# Fitting a nanobody to a PemK/MazF family toxin

A protein surface that mixes charged, polar and oily groups poses a chemical problem: a binder must cover the oily parts while compensating the polar ones for the water they lose. Here a nanobody meets such a site on a type II toxin-antitoxin PemK/MazF family toxin from Lactobacillaceae.

Target sequence: MVAPKQGDIIRIDAEPHAGREEGGHNPQSGNIQRPAIVISNNAYNQKTGLVICMPLTHDLKKDNRGLYYRLPDISSGLSGSVVTFQMPNYDFSGRNGKIVGHVSDKDLDNLLSKAYQILDKR

Starting nanobody: QVQLQESGGGLVQAGGSLRLSCAASGSNIRYYEVGWYRQAPGKQREFVAISLVKDTTYAGSVKGRFTISRDNAKNTVYLQMNSLEPEDTAVYYCNVRTMFGEYWGQGTQVTVSA

A model of the two together, with the target as the first chain:
């Protein structure tokens, strides 16, 4: 098993989910894997077998300037909006995770700044 | 929740230099987009410089003359303005943009005499 690295684009089983959480549901064909960006650092991922990640949605939502971060079309063929206000903590292997790409350093820096803003001390 | 206070403005002769400071309180600005904007009398507020994480961007009219920087230990943003021209005369505003809102300082006047 290869632990994902910070900035990796993964697909992962996101069910079960609740409410406003991004999931991987399809009422007709069952669960589908959710693309997401790993924001947890390499040491964390390796030591725990877990990831903290931000879901990727294929909807090209209007940029809300603070809640969604648009990823450009990248060499992996993935594009969409990163849901920067959600950071699920998942067991990577237990949710059948697969590594499918990696974001640019610039995009990673921007996503990490969003994560820090959520955790910023009042 | 972010409060911003600019300082360092004043009257300077063309060719001179000024350093503007923007002291932030309420939150750590290390993780935010910070910037400087300016507004001359009768004109729209215009972009001057933005710092986001490791990236900086400058308006074409100030590139090479102005430098934005941060001191995270002092929670302060700076704008070093060199080779000032009368066209740089304006009220300069510090700006912080977050996921949840945008914050502005009160502004500091810079006047460049010929």

All structures and shifts in binding are computed predictions, unconfirmed by measurement. Each candidate changes the parent, the best nanobody so far. Numbering runs sequentially along each chain rather than by antibody convention, and CDR1 to CDR3 are the nanobody's binding loops.

## 1. Position 31

With tyrosine 31 to lysine, predicted association with the target deteriorates. In CDR1, Tyr31 rests against target Tyr116 and hydrogen-bonds through its backbone to target Gln117. The variant cannot be placed reliably, so lost aromatic packing is only a plausible cause. The parent stays.

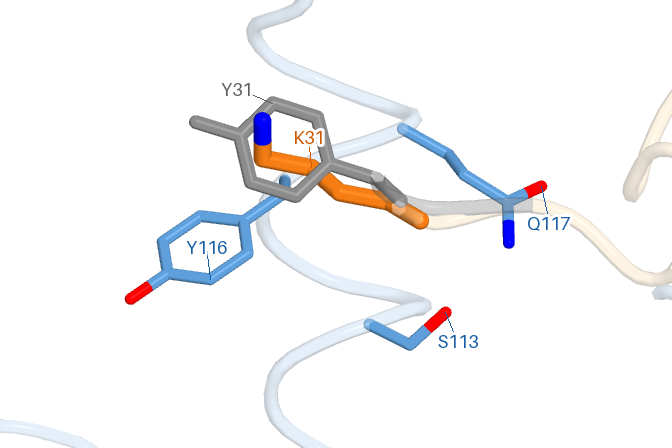
Tyrosine 31 to lysine near target Ser113, Tyr116 and Gln117, with the old side chain gray, the new one orange and target residues blue. In every panel, a dashed line is a polar contact in that particular model; only those that persist from model to model count as bonds in the text.

## 2. Positions 53, 55 and 99

Changing valine 53 to methionine, aspartate 55 to glutamate and methionine 99 to phenylalanine is predicted to reduce affinity. In CDR2, Val53 and Asp55 touch target Asp109 and Lys106 respectively. In CDR3, Met99 nestles among target residues including Leu67, Phe85 and Ile118. A rigid ring may fit this pocket poorly, but the new geometry is uncertain and the causes are entangled.

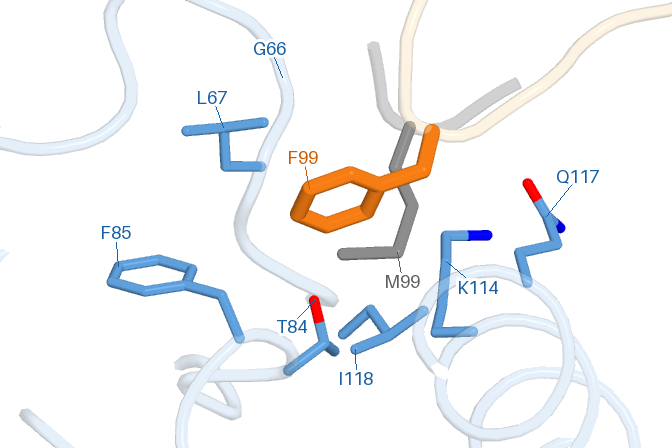
Methionine 99 to phenylalanine, with target Leu67, Phe85 and Ile118.

## 3. Positions 32, 53 and 55

This candidate takes tyrosine 32 to tryptophan, valine 53 to isoleucine and aspartate 55 to isoleucine. The predicted verdict is an impaired binder. In CDR1, Tyr32 lies against target Gln117 and hydrogen-bonds to target Asp120. Tryptophan lacks its hydroxyl, and Ile55 removes a negative charge near target Lys106. Either could matter, but no dependable structure decides the question.

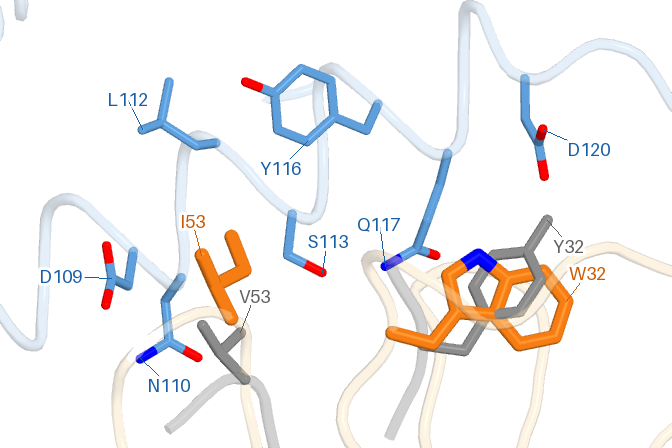
Valine 53 to isoleucine and tyrosine 32 to tryptophan, with target Asp109, Gln117 and Asp120.

## 4. Positions 33 and 55

After glutamate 33 to aspartate and aspartate 55 to glutamate, computed binding persists about unchanged. Neither residue at CDR1 position 33 holds a steady contact. Glu55 adds a salt bridge to target Lys106 without evident net benefit, perhaps because water competes for both charges. The parent stays.

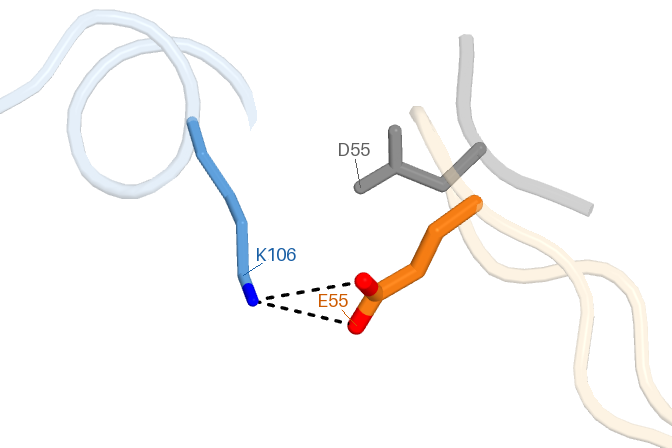
Aspartate 55 to glutamate, with target Lys106.

## 5. Positions 32 and 53

For tyrosine 32 to asparagine with valine 53 to glutamine, predicted affinity holds steady. Asn32 loses the bond to target Asp120 and only grazes target Gln117, while Gln53 gains a hydrogen bond to the backbone of target Asp109. Loss and gain may cancel. Neither change is kept.

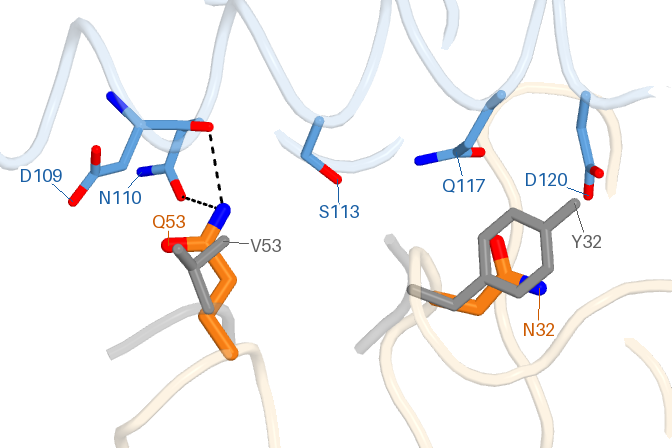
Valine 53 to glutamine and tyrosine 32 to asparagine, with target Asp109, Gln117 and Asp120.

## 6. Position 31

One change is made: tyrosine 31 to phenylalanine. The expected outcome is essentially unaltered binding. Phe31 keeps the contacts with target Tyr116 and Gln117 and adds a backbone hydrogen bond to target Ser113. The hydroxyl appears dispensable, but the parent stays.

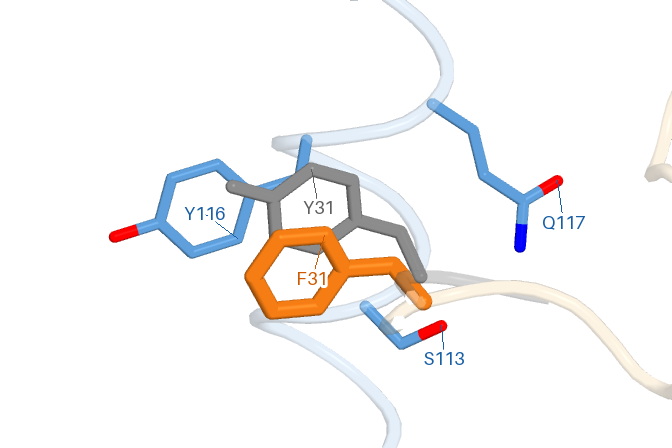
Tyrosine 31 to phenylalanine, with target Ser113, Tyr116 and Gln117.

## 7. Positions 28, 54 and 99

With asparagine 28 to histidine, lysine 54 to glutamate and methionine 99 to glycine, modelled association deteriorates sharply. Asn28 in CDR1 merely brushes target Asp120, whereas Lys54 in CDR2 forms a salt bridge with target Asp109. Reversing that charge and emptying the pocket around Met99 could both hurt, though no reliable complex emerges.

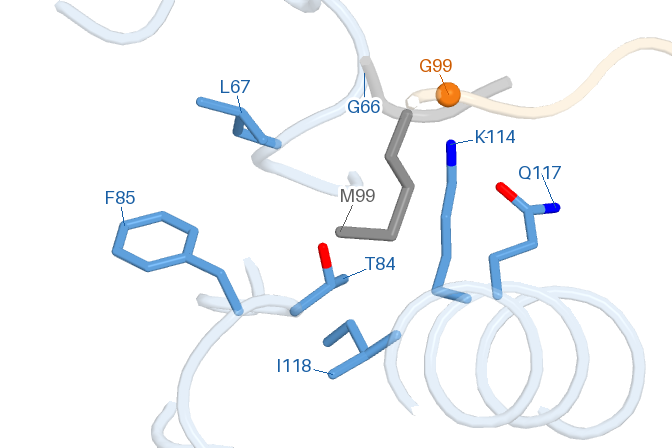
Methionine 99 to glycine, with target Leu67, Phe85 and Ile118.

## 8. Positions 98 and 102

Changing threonine 98 to serine and glutamate 102 to aspartate is predicted to enhance affinity. Both lie in CDR3. Ser98, like threonine, only skims target Arg65 and Gln117, but Asp102 forms a salt bridge with Arg65 where glutamate has no steady partner.

Binder Gly101 also gains a backbone hydrogen bond to Arg65, and binder Ser27 a hydrogen bond to target Asp120, while Val53 loses its packing against target Asp109. The smaller side chains may let CDR3 settle against the arginine, though neither is tested alone. Both are carried forward.

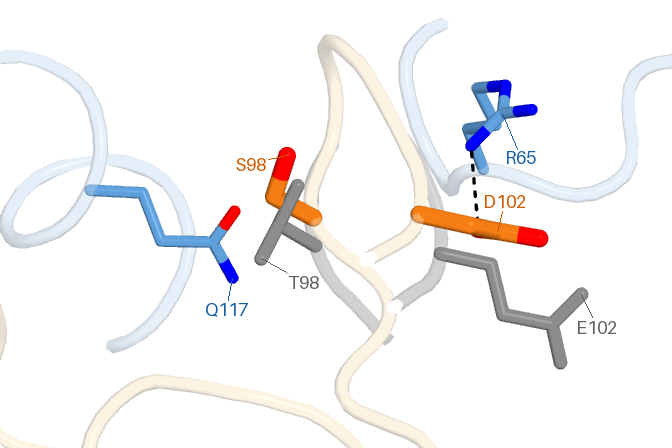
Threonine 98 to serine and glutamate 102 to aspartate, with target Arg65 and Gln117.

## 9. Position 53

This candidate takes valine 53 to aspartate. The predicted verdict is an improved binder. Valine lightly touches target Asn110 and Ser113, and aspartate just as lightly touches target Lys106 and Asn110, so direct contacts do not explain the gain. Longer-range attraction to the target's lysines is one possibility. Asp53 joins the parent.

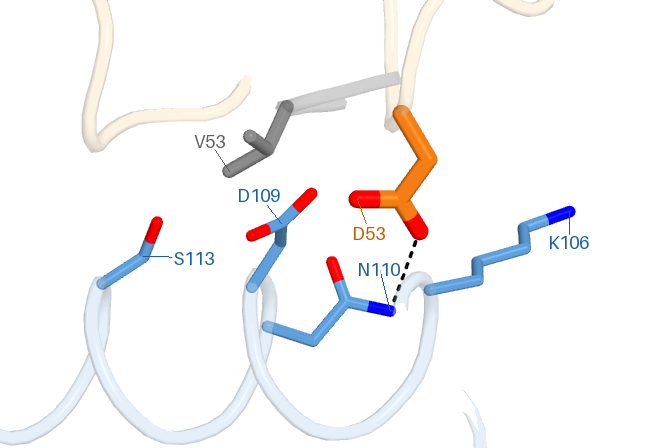
Valine 53 to aspartate, with target Lys106, Asn110 and Ser113.

## 10. Positions 32, 52 and 99

After tyrosine 32 to alanine, leucine 52 to tyrosine and methionine 99 to isoleucine, computed binding deteriorates greatly. Leu52 in CDR2 has no steady contact in this parent. Alanine cannot reproduce Tyr32's bond to target Asp120, and branched isoleucine may not follow methionine's path into the pocket. Without a trustworthy structure, both explanations remain conjecture.

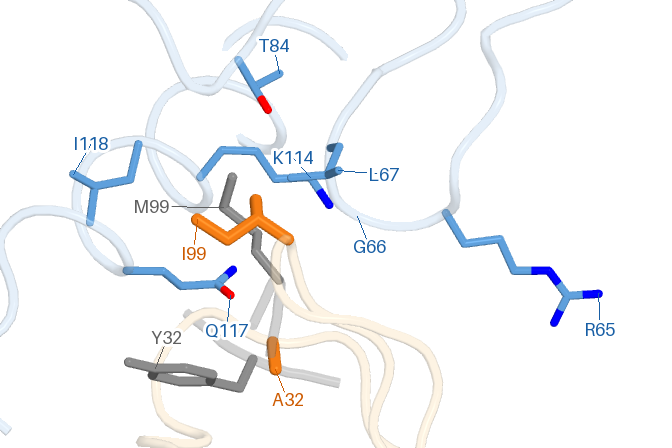
Methionine 99 to isoleucine and tyrosine 32 to alanine, with target Leu67, Gln117 and Ile118.

## 11. Positions 53, 98 and 99

For aspartate 53 to tyrosine, serine 98 to asparagine and methionine 99 to histidine, predicted affinity declines steeply. The parent's Ser98 now hydrogen-bonds through its backbone to target Arg65. The candidate alters that residue, removes Asp53's charge and offers a polar ring to a largely oily pocket. Its placement is too uncertain to show which contacts survive.

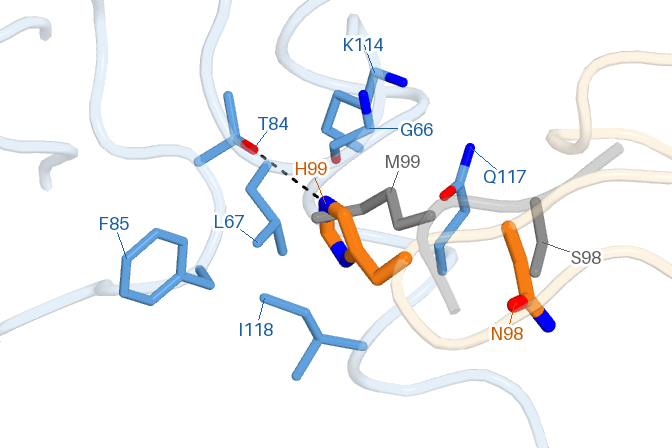
Methionine 99 to histidine and serine 98 to asparagine, with target Leu67, Phe85 and Ile118.

## 12. Position 97

One change is made: arginine 97 to lysine. The expected outcome is a decline in binding. Arg97 in CDR3 sits near target Arg65, an apparently unfavorable pairing of like charges. Lys97 makes no steady contact, and although Tyr31 gains a backbone bond to target Ser113, binder Asp55, Ser98 and Phe100 lose interactions with target Lys106, Arg65 and Ile118 respectively. Arginine may therefore help position the loop, and it stays.

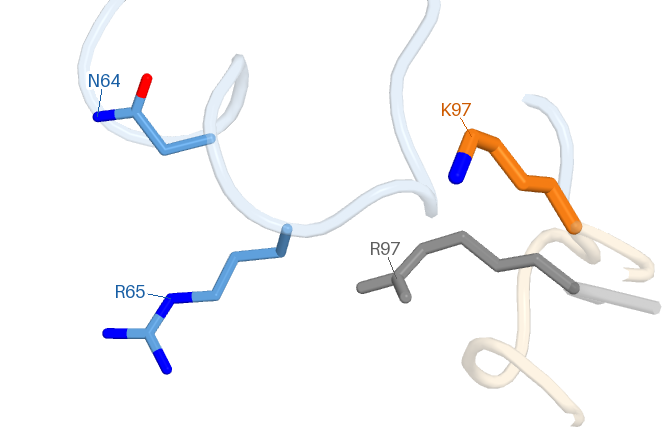
Arginine 97 to lysine, with target Asn64 and Arg65.

## 13. Positions 26, 31 and 32

With glycine 26 to tyrosine, tyrosine 31 to aspartate and tyrosine 32 to serine, modelled association deteriorates severely. CDR1 loses the rings that meet target Tyr116 and Gln117. Gly26 hardly reaches target Lys121, but replacing it could restrict the loop's backbone. No reliable arrangement emerges to distinguish these effects.

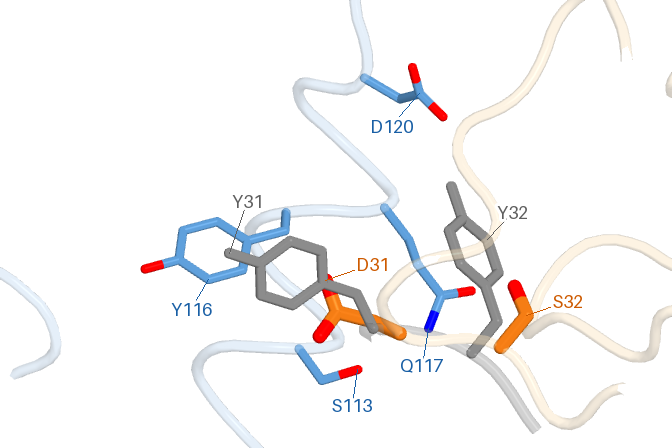
Tyrosine 31 to aspartate and tyrosine 32 to serine, with target Tyr116, Gln117 and Asp120.

## 14. Position 31

Changing tyrosine 31 to histidine is predicted to preserve affinity. His31 retains the packing against target Ser113 and Tyr116 and the backbone bond to target Gln117, adding a hydrogen bond to Ser113. A flat ring seems to be what counts here. The parent stays.

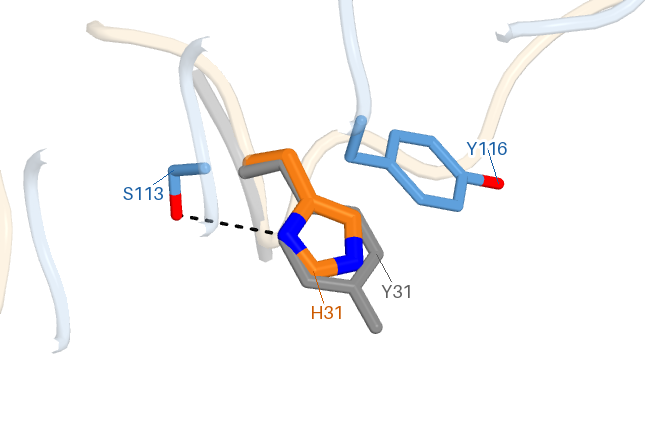
Tyrosine 31 to histidine, with target Ser113 and Tyr116.

## 15. Positions 53, 98 and 99

This candidate takes aspartate 53 to isoleucine, serine 98 to aspartate and methionine 99 to glutamine. The predicted verdict is a greatly impaired binder. New contacts do form: Ile53 meets target Asp109 and Ser113, Asp98 pairs with target Arg122, and Gln99 hydrogen-bonds to target Thr84 and the backbone of target Lys114.

However, Asp53's charge, the bond from position 98 to target Arg65, and packing from position 99 against target Phe85 and Ile118 all disappear. New polar bonds, which carry a cost in lost hydration, apparently fail to compensate.

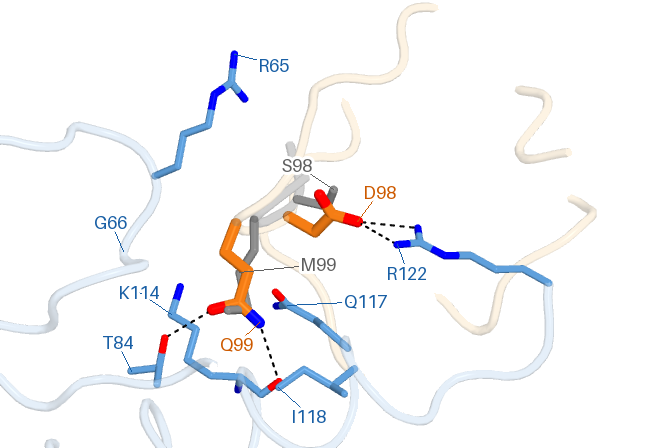
Methionine 99 to glutamine and serine 98 to aspartate, with target Thr84, Lys114 and Arg122.

## 16. Positions 97 and 98

After arginine 97 to lysine and serine 98 to proline, computed binding deteriorates greatly. Lys97 is already unfavorable alone. Proline constrains the backbone and removes its amide hydrogen, which may disrupt the bond to target Arg65, although the resulting complex is uncertain.

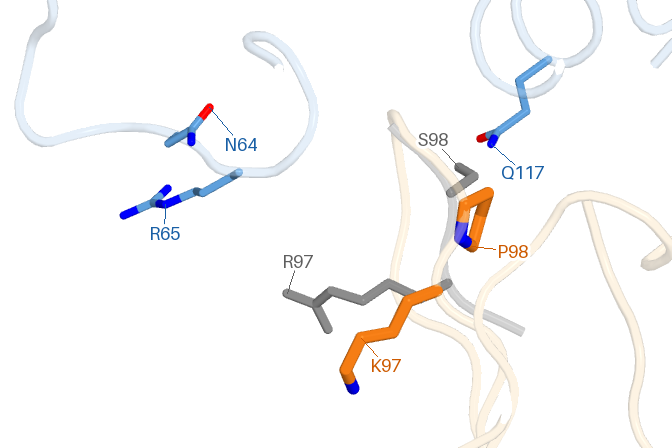
Serine 98 to proline and arginine 97 to lysine, with target Asn64, Arg65 and Gln117.

## 17. Positions 31, 33 and 54

For tyrosine 31 to phenylalanine, glutamate 33 to aspartate and lysine 54 to glycine, predicted affinity improves. Phe31 keeps tyrosine's contacts. Asp33 and Gly54 replace residues lacking steady partners in this parent, and only graze target Lys114 and Asn110 respectively.

The clearer difference is at binder Asp53, which gains a salt bridge to Lys114, plus packing and a backbone hydrogen bond with Asn110. Met99 meanwhile loses contact with target Thr84. Glycine may free CDR2 to reposition its neighbor, but its contribution is not isolated. All three changes are carried forward.

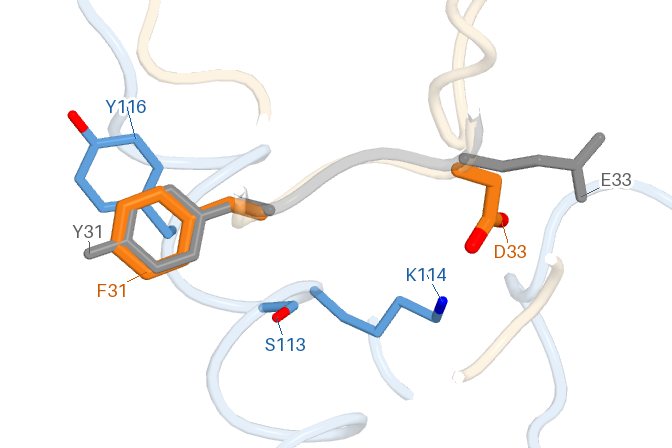
Tyrosine 31 to phenylalanine and glutamate 33 to aspartate, with target Ser113, Lys114 and Tyr116.

## 18. Position 53

One change is made: aspartate 53 to valine. The expected outcome is a decline in binding. Valine keeps the interactions with target Asn110 and touches target Asp109, but loses the contact with target Tyr69 and the salt bridge to target Lys114. Met99 also trades target Gly66 for Thr84 and Phe85. Together with candidate 9, this suggests that negative charge suits position 53. The parent stays.

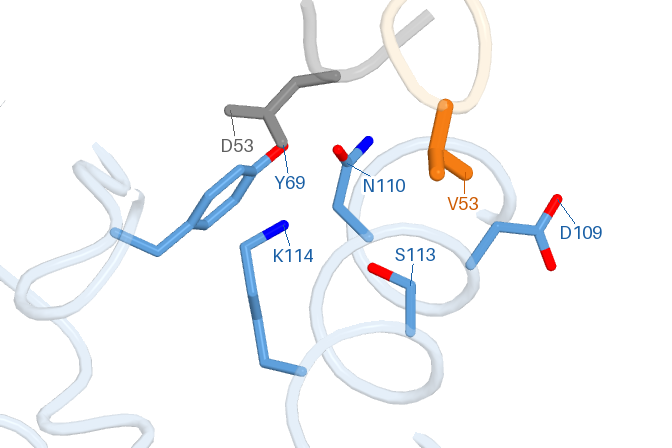
Aspartate 53 to valine, with target Tyr69, Asn110 and Lys114.

## What the target asks of a binder

The best design is candidate 17, predicted to bind far better than the start. It carries Phe31, Asp33, Asp53, Gly54, Ser98 and Asp102.

Final sequence: QVQLQESGGGLVQAGGSLRLSCAASGSNIRFYDVGWYRQAPGKQREFVAISLDGDTTYAGSVKGRFTISRDNAKNTVYLQMNSLEPEDTAVYYCNVRSMFGDYWGQGTQVTVSA

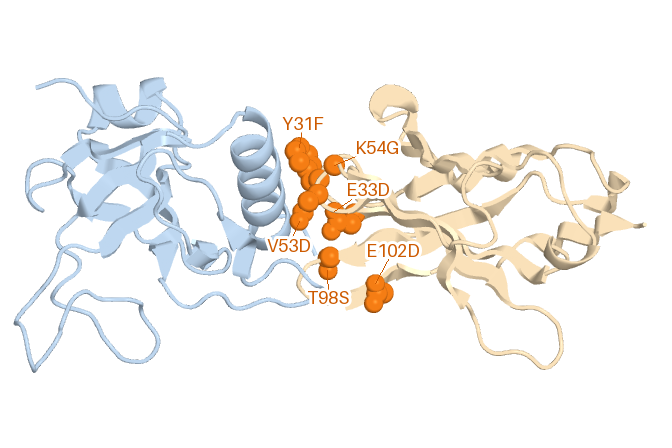
The final complex, with the target pale blue, the binder pale orange and side chains that differ from the start as orange spheres.

The predictions favor a flexible, nonpolar methionine at binder position 99, against target Leu67 and Ile118, with Phe100 also covering Ile118. Every candidate replacing Met99 fares worse, although each carries other changes too. Position 31 favors a ring against target Tyr116, whether tyrosine, phenylalanine or histidine. Tyr32 contacts target Gln117 and Asp120, though asparagine is tolerated there alongside Gln53.

Around this core, the predictions favor acids facing the target's basic residues: Asp53 with Lys114, Asp102 with Arg65, and aspartate or glutamate at 55 with Lys106. They also favor keeping Arg97 and the backbone bonds from Ser98 and Gly101 to target Arg65.

They disfavor lysine at 31 or 97, a return to valine at 53, and combinations that strip both CDR1 rings or put proline at 98. Added polar contacts appear worthwhile only when the existing packing and loop shape survive.